# Antibody Fv designs against a Tox-PL-2 domain

The starting design is an antibody Fv that sits on a mostly loop surface of a Tox-PL-2 domain-containing protein from Cyanobacteriota. Every structure here is computed, and each change in binding reflects how a structure prediction model rates the interface, not a measurement.

Target: MQEVLCLTNGADDSVIADLEEAIGNLVVRFPLLHCEECARTLKRWLKQRGIPGKLWRLSTQYDNEDFILSDRLEQQGCSETITENGVHYGVEVYGKIFDNLSRQGLSLEDWVQDFTSLSNQFTVEVIEEF

Starting design: VH: EVQLVQSGAEVKKPGESLKISCKGSGYTFTDYNIGWVRQMPGKGLEWMGYIDLRKSLARYSEKFKVQVTISADKSISTAYLQWSSLKASDTAMYYCARGAPVPEHGNAFDVWGQGTLVTVSS VL: DIVMTQTPLSLSVTPGQPASISCRSSQSLRFSKDIYLLHWYLQKPGQSPQLLIYEASNRASGVPDRFSGSGSGTDFTLKISRVEAEDVGVYYCMQTRTLKYTFGQGTKVEIK

Backbone model:
């Protein structure tokens, strides 16, 4: 049985860092094109531990924009699309958004800036708070 | 009329710094990328990088990322290509070009500057 | 990085005859179900390059209809149905499918 990380009376920096490391280890197990499964799994993992979060959806603006590219992946030498339907998901935990593209969470601004589509126009929305 | 106008030809010695410019007019400058392309004498086109003006983010060819800096001043609709220390092998024609996003041209370079000839010799 | 390979590298054509230039990429240039981010340019002697074809098959404004582009995936072709004297120059393919763009080596077209 995995113990719940302690968050009582405001978490200190070491507890937050331990949580972020655990999340990072979870999300990197999901390959490209599995961002929704990653987000669902992380959401479930957090809810079981009483940790609040937000489910974010980033989507392209136009029907012919099925692919999204990531600067994080390009820096690793990977030029593959992260989606084939113009949609990507991430889970925000304590101000950082995690997805299956890197161990580290990103601020909302940095997360959105990581992505490129044909138009570079995205709809970014919270679709669930938990 | 959409135009990209580049700064004039340069004659430099190895080790000198240089910053060349590309000024856009006739369109909303920040809606497009500005790319830089090198053509060595008698050779083909080489993509050096571009600046994404919406993100204020430069992206570089692996070959050029430690050799040059790409920047822009949005207030005067101008992009720059800069060397801190020129080499004789930097002798080439340098073009800037506008990348036109969807729905226009899929980031194809649809408008090109006239070129800036840089000659580096001792 | 995506490698772009043009063939032939040089082409000598009798005026009025067709010409065909091939561009092959090291990986697919598909960006959506119907979009391939492969573009063609012509650099006439002493001039800046100019856009001919964007997204594999669309002629840029002002480009004569004797120029056509086709292809999908990794294999693309530029065709000139009847070569004219003003078509002399070097033709380049370029991909924008990835965040780091790449040109082909160029194909020099001459009139013989």
């Amino acid at each position: 049985m995995q113990e719940v990380l302690c968050l009582t009376n405001g978490a200190d920096d070491s507890v937050i860092a331990d949580l972020e490391e655990a999340i990072g280890n979870l999300v990197v197990r999901f390959p490209l094109l599995h961002c929704e499964e990653c987000a669902r799994t992380l959401k479930r993992w957090l809810k079981q531990r009483g940790i609040p979060g937000k489910l974010w959806r980033l989507s392209t603006q136009y029907d012919n924009e099925d692919f999204i590219l990531s600067d994080r992946l390009e820096q690793q030498g990977c030029s593959e699309t992260i989606t084939e339907n113009g949609v990507h998901y991430g889970v925000e935990v304590y101000g950082k958004i995690f997805d299956n593209l890197s161990r580290q969470g990103l601020s909302l601004e940095d997360w959105v800036q990581d992505f490129t589509s044909l138009s570079n126009q995205f709809t970014v929305e919270v679709i669930e708070e938990f | 009329e959409v135009q990209l106008v580049q700064s004039g030809a340069e004659v430099k010695k190895p080790g000198e710094s240089l910053k060349i410019s590309c000024k856009g007019s006739g369109y909303t400058f920040t809606d497009y990328n500005i790319g830089w392309v090198r053509q060595m004498p008698g050779k083909g086109l080489e993509w050096m990088g571009y600046i994404d003006l919406r993100k204020s983010l430069a992206r570089y060819s692996e070959k050029f990322k430690v050799q040059v800096t790409i920047s822009a001043d949005k207030s005067i609709s101008t992009a720059y290509l800069q060397w801190s220390s020129l080499k004789a092998s930097d002798t080439a024609m340098y073009y800037c070009a506008r990348g036109a996003p969807v729905p226009e041209h899929g980031n194809a370079f649809d408008v090109w500057g006239q070129g800036t000839l840089v000659t580096v010799s001792s | 990085d995506i490698v772009m390979t043009q063939t032939p590298l040089s082409l000598s054509v009798t005026p009025g005859q067709p010409a065909s230039i091939s561009c092959r990429s090291s990986q697919s240039l598909r960006f959506s179900k119907d979009i391939y981010l492969l573009h063609w340019y012509l650099q006439k002697p002493g001039q800046s390059p100019q856009l001919l074809i964007y997204e594999a098959s669309n002629r840029a404004s002002g480009v004569p209809d004797r120029f056509s582009g086709s292809g999908s995936g990794t294999d693309f072709t530029l065709k000139i149905s009847r070569v004219e004297a003003e078509d002399v120059g070097v033709y380049y393919c370029m991909q924008t499918r990835t965040l780091k763009y790449t040109f082909g080596q160029g194909t020099k077209v001459e009139i013989k």

H: and L: mark the binder's heavy and light chains, and target residues carry no prefix. Numbering is sequential along each chain.

CDR-L1 covers Phe67, Leu69 and Leu118, while H:Val102 of CDR-H3 also meets Leu118. CDR-L3 reaches Glu74 and Ser79. In CDR-H2, H:Lys55 hydrogen-bonds to the backbone of Gln113 and Phe115, and H:Arg59 forms a salt bridge with Asp71. Each design is made from the best so far, the incumbent, and compared with it.

## The light-chain loops

Design 1 combines L:F31W and L:K100R. L:Phe31 rests on Phe67, Leu69, Ser117 and Leu118, and L:Lys100 on Glu74. Following these mutations, the binder is predicted to bind about as tightly as the incumbent, which stays. Tryptophan keeps the same partners, while arginine only grazes Glu74. H:Asp52 gains a hydrogen bond to Asn120, but CDR-L1 loses those to Asn64 and Asp66, so gains and losses may cancel.

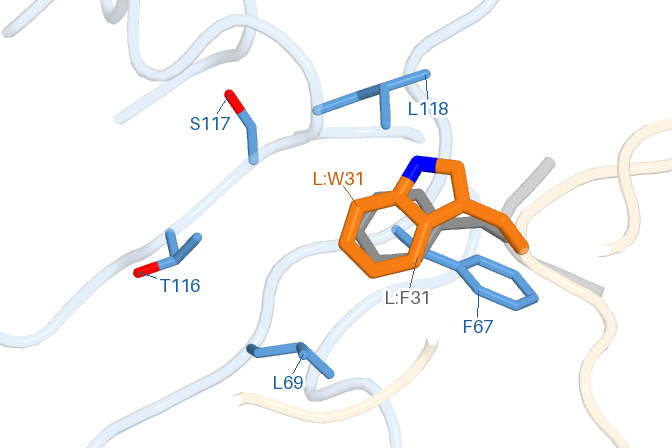
L:F31W beside Phe67, Leu69 and Leu118, with the old side chain gray, the new one orange and target residues blue. Here and below, any dashes link polar atoms that lie close in one sampled model; the description keeps to bonds found in a majority of the models.

Design 2 makes L:T98K and L:K100N, at residues touching Ser79 and Glu74 respectively. Basically, the pair pushes predicted binding sharply downward, and it is dropped. No reliable pose emerges to show new contacts. Removing a positive charge beside acidic Glu74 may hurt, but either mutation could be responsible.

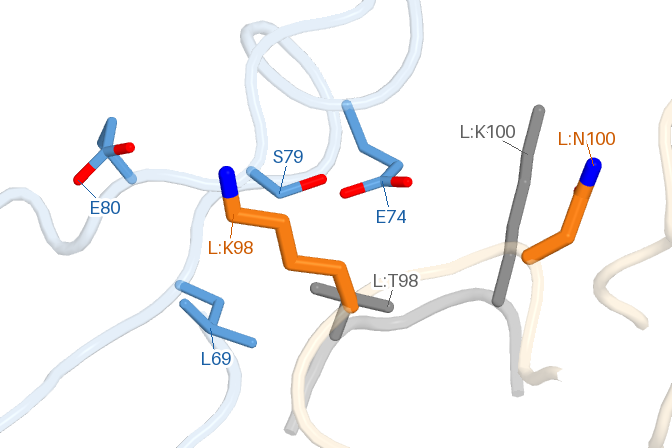
L:T98K and L:K100N laid onto the incumbent's pose, near Leu69, Glu74, Ser79 and Glu80.

Design 3 pairs L:R97K with L:T98Q. L:Arg97 lies against Phe67 and hydrogen-bonds to the backbone of Ser79, a residue L:Thr98 also touches. For this binder, the pair is roughly binding-neutral in the model, and the incumbent stays. The pose shifts: the new lysine meets Asn64, the glutamine meets Phe67, and L:Phe31 leaves Phe67 and Leu69. New CDR-H2 packing against Asp71 and Leu69 may compensate.

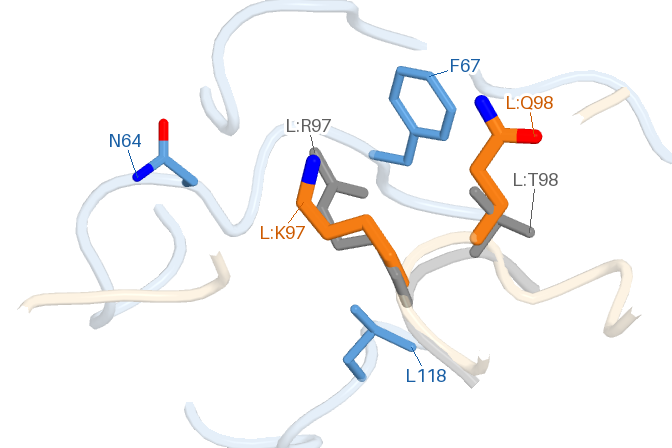
L:R97K and L:T98Q near Asn64, Phe67 and Leu118, with the old binder laid onto the new pose.

## Around Leu118

Design 4 makes H:N107F and L:I35N. H:Asn107 only brushes Leu118, while L:Ile35 sits against Asn64 and Leu118. In this variant, predicted recognition of the target is better, and it becomes the incumbent. H:Phe107 now presses on Leu118, whereas L:Asn35 has no lasting contact. The CDR-L1 hydrogen bonds to Asn64 and Asp66 disappear, as does L:Lys100's packing on Glu74. Covering a hydrophobic leucine with an aromatic ring plausibly outweighs these losses, though neither mutation is tested alone.

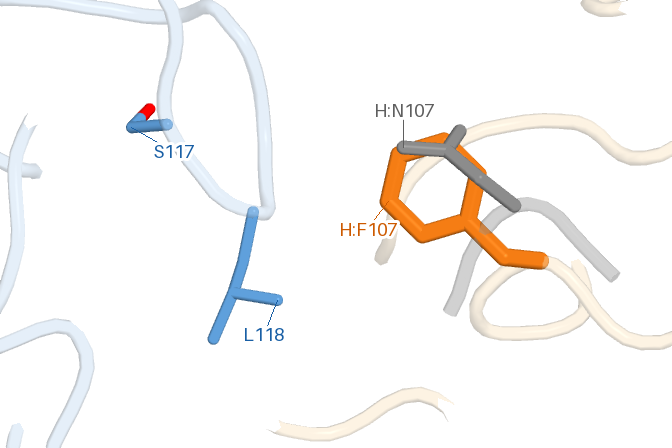
H:N107F beside Ser117 and Leu118.

Design 5 introduces L:F31Y and L:S32T. In the new incumbent, L:Phe31 contacts Tyr62 and Leu118, and L:Ser32 just reaches Asn64. Following these mutations, the binder is expected to bind far less tightly, so neither is kept. Tyrosine lies on Phe67 and Leu118 and hydrogen-bonds to the Phe67 backbone, threonine skims Asn64 and Asp66, and L:Arg97 gains contact with Phe67. These reasonable-looking contacts do not explain the loss.

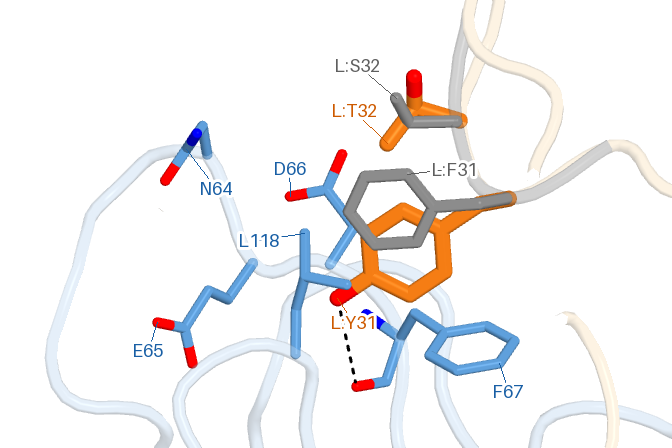
L:F31Y and L:S32T near Asn64, Asp66, Phe67 and Leu118, with the old binder laid onto the new pose.

## CDR-L3 and CDR-H2

Design 6 combines H:A58S and L:T98I, where the old residues make only glancing contact with Glu74 and Phe67 respectively. Basically, the pair pushes computed binding far downward and is discarded. The model cannot place the binder with confidence, and the slight original contacts offer no clear explanation.

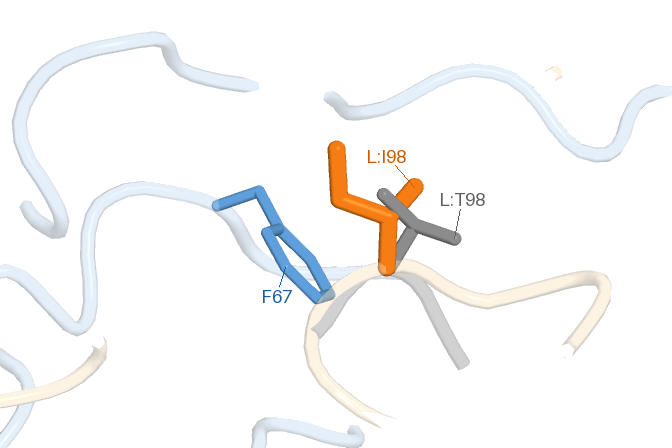
L:T98I laid onto the incumbent's pose, near Phe67.

Design 7 pairs L:T98I with L:K100L. The threonine grazes Phe67, and the lysine now grazes Ser79. For this binder, the pair greatly hinders predicted binding and is not kept. Again the pose is uncertain. Isoleucine is common to designs 6 and 7, which suggests that a hydrophobic branched side chain suits L:98 poorly, although each has a second mutation.

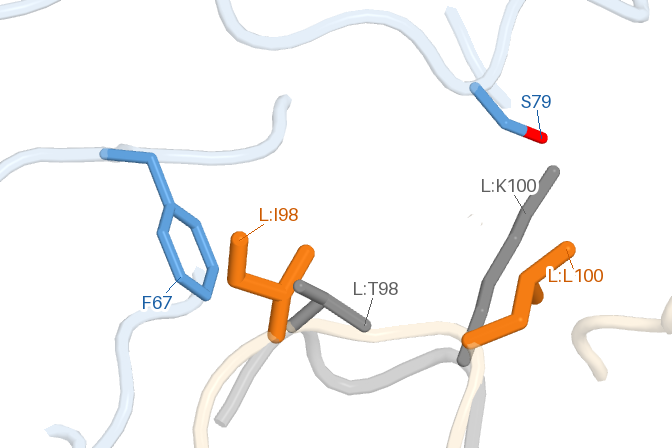
L:T98I and L:K100L laid onto the incumbent's pose, near Phe67 and Ser79.

Design 8 makes H:D52N and L:K100L. H:Asp52 lightly touches Thr116 and Asn120, as L:Lys100 does Ser79. In this variant, modelled recognition is far poorer, and the incumbent stands. There is no dependable pose to inspect. Designs 2, 7 and 8 all remove the charge at L:100, whereas arginine is tolerated in design 1. Attraction to this acidic target may therefore matter even without close contact, but the partner mutations cannot be excluded.

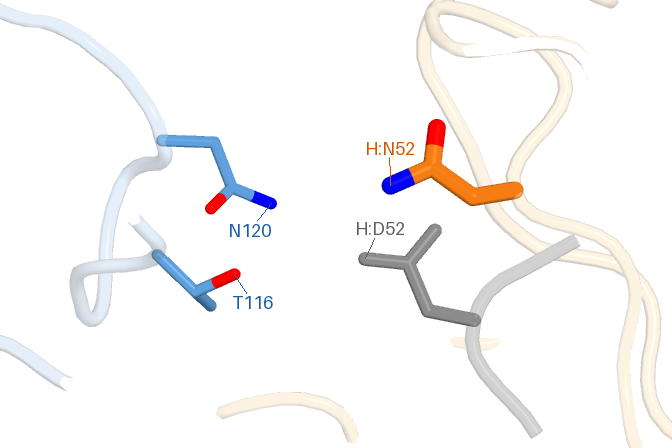
H:D52N beside Thr116 and Asn120.

Design 9 combines H:K55R and L:S32I. H:Lys55 forms a salt bridge with Asp71 and hydrogen bonds with Thr116 and the backbone of Gln113 and Phe115, while L:Ser32 brushes Asn64. Following these mutations, the binder is predicted to bind much less tightly, and both are dropped. The complex has no trustworthy arrangement. Arginine's broader head may not fit the lysine's polar network, or isoleucine may crowd CDR-L1.

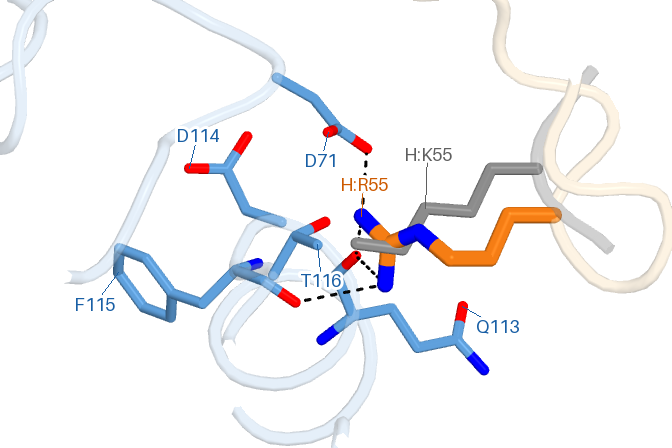
H:K55R among Asp71, Gln113, Phe115 and Thr116.

## CDR-H3 and the surrounding loops

Design 10 makes H:L57K and H:V102R. H:Leu57 lies against Asp71 and Glu74. H:Val102 touches Leu118 and Ser119 and shares a backbone-to-backbone hydrogen bond with Leu118. Basically, the pair pushes predicted binding upward, giving a new incumbent. H:Lys57 forms a salt bridge with Asp71, and H:Arg102 preserves the valine's contacts. H:Pro101 gains contact with Asn120, L:Phe31 with Ser117, and L:Ser32 recovers its hydrogen bond to Asn64. Lysine probably suits the acidic patch better than leucine, though the two mutations' contributions cannot be separated.

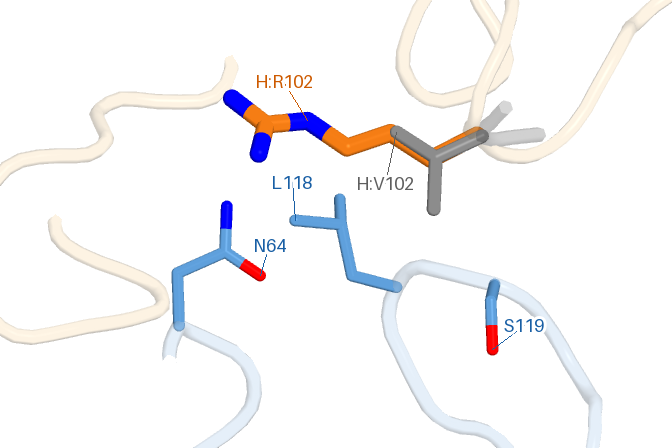
H:V102R near Asn64, Leu118 and Ser119.

Design 11 introduces H:A100G and H:F107G. H:Ala100 has no consistent target contact, while H:Phe107 rests on Thr116 and Leu118. For this binder, the pair hinders modelled binding and is set aside. Neither glycine holds a contact, although H:Pro103 now meets Ser119. Losing the ring's packing, loosening the loop with glycines, or both could account for the decline.

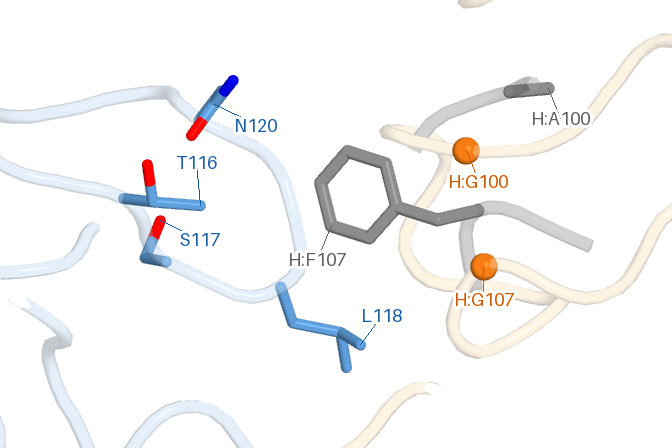
H:F107G and H:A100G near Thr116, Leu118 and Asn120.

Design 12 combines L:N35I, which restores the starting residue, with L:A60F in CDR-L2. L:Asn35 only skims Leu118, and L:Ala60 has no stable contact. In this variant, predicted recognition is better, and it takes over as incumbent. L:Ile35 again sits against Asn64 and Leu118, H:Phe107 loses its packing on Leu118, and L:Phe60 does not engage the target. Restored hydrophobic cover is the likelier cause, but an indirect effect of L:Phe60 remains possible.

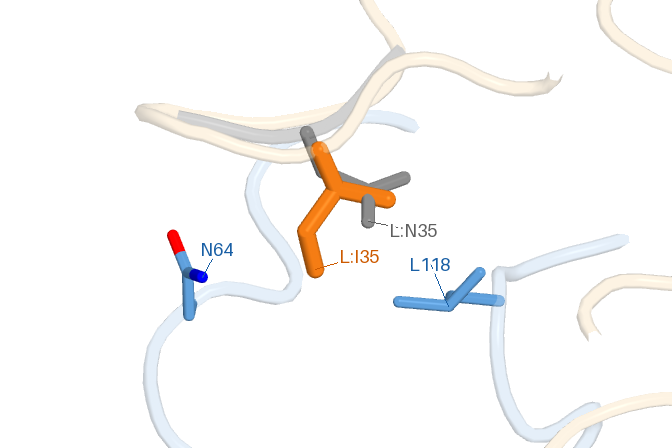
L:N35I beside Asn64 and Leu118.

## Near Ser79 and Asp71

Design 13 makes H:E104L and L:T98G. H:Glu104 has no regular target partner, and L:Thr98 lies against Ser79. Following these mutations, the binder is expected to bind about as tightly as the incumbent, which is retained. Leucine likewise finds no partner, and glycine only grazes Leu69 and Ser79. The threonine side chain thus seems dispensable, so any harm from lysine or isoleucine here probably comes from what they add.

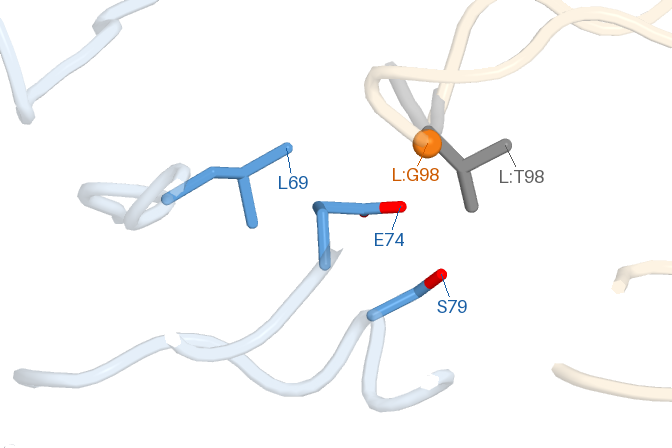
L:T98G near Leu69, Glu74 and Ser79.

Design 14 pairs H:K57R with L:R97K. H:Lys57 makes a salt bridge with Asp71, and L:Arg97 hydrogen-bonds to the Ser79 backbone. Basically, the pair pushes computed binding downward and is not adopted. H:Arg57 keeps the salt bridge and adds packing and a backbone hydrogen bond at Gln113, while L:Lys97 merely brushes Leu69 and Ser79. The lost Ser79 bond may be the cost. However, design 3 tolerates L:R97K in a shifted pose, so any such penalty would depend on context.

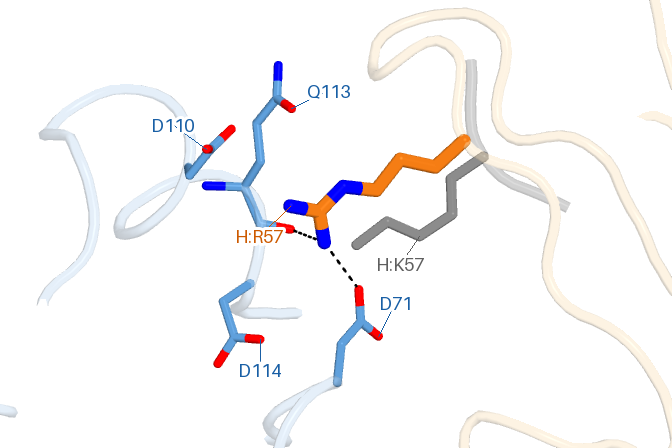
H:K57R near Asp71, Asp110 and Gln113.

## The whole interface

Design 12 is the best overall, with predicted binding far better than the start. It carries H:L57K, H:V102R, H:N107F and L:A60F.

Final design: VH: EVQLVQSGAEVKKPGESLKISCKGSGYTFTDYNIGWVRQMPGKGLEWMGYIDLRKSKARYSEKFKVQVTISADKSISTAYLQWSSLKASDTAMYYCARGAPRPEHGFAFDVWGQGTLVTVSS VL: DIVMTQTPLSLSVTPGQPASISCRSSQSLRFSKDIYLLHWYLQKPGQSPQLLIYEASNRFSGVPDRFSGSGSGTDFTLKISRVEAEDVGVYYCMQTRTLKYTFGQGTKVEIK

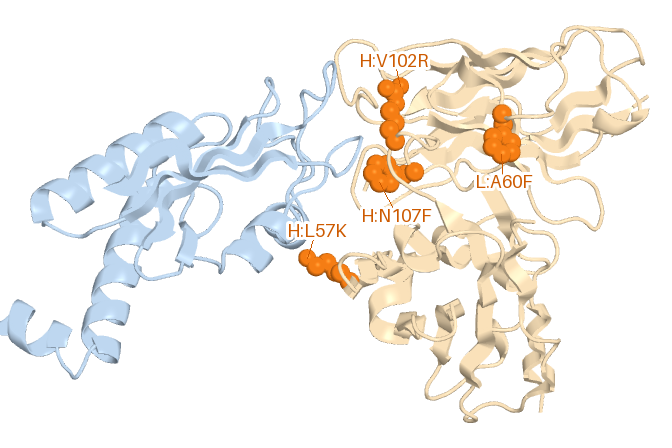
The final complex, with the target pale blue, the binder pale orange and side chains that differ from the start as orange spheres.

The predictions favor hydrophobic cover over Leu118, Phe67 and Leu69, supplied by L:Phe31, L:Ile35, L:Leu37 and L:Leu99. They favor positive side chains at Asp71, here H:Lys57 and H:Arg59. Hydrogen bonds to the target's backbone complete the site: H:Lys55 to Gln113 and Phe115, L:Ser32 to Asn64, L:Arg97 to Ser79, and the main chain of H:Arg102 to Leu118. Phenylalanine at H:107 accompanies a gain, although its Leu118 contact does not persist.

Because mutations come in pairs, the warnings are tentative. The predictions disfavor an uncharged L:100, isoleucine or lysine at L:98, and glycines at H:100 and H:107 together. Conservative swaps also need care, since L:F31Y with L:S32T, H:K57R with L:R97K, and the designs containing H:K55R or H:D52N all lower predicted binding.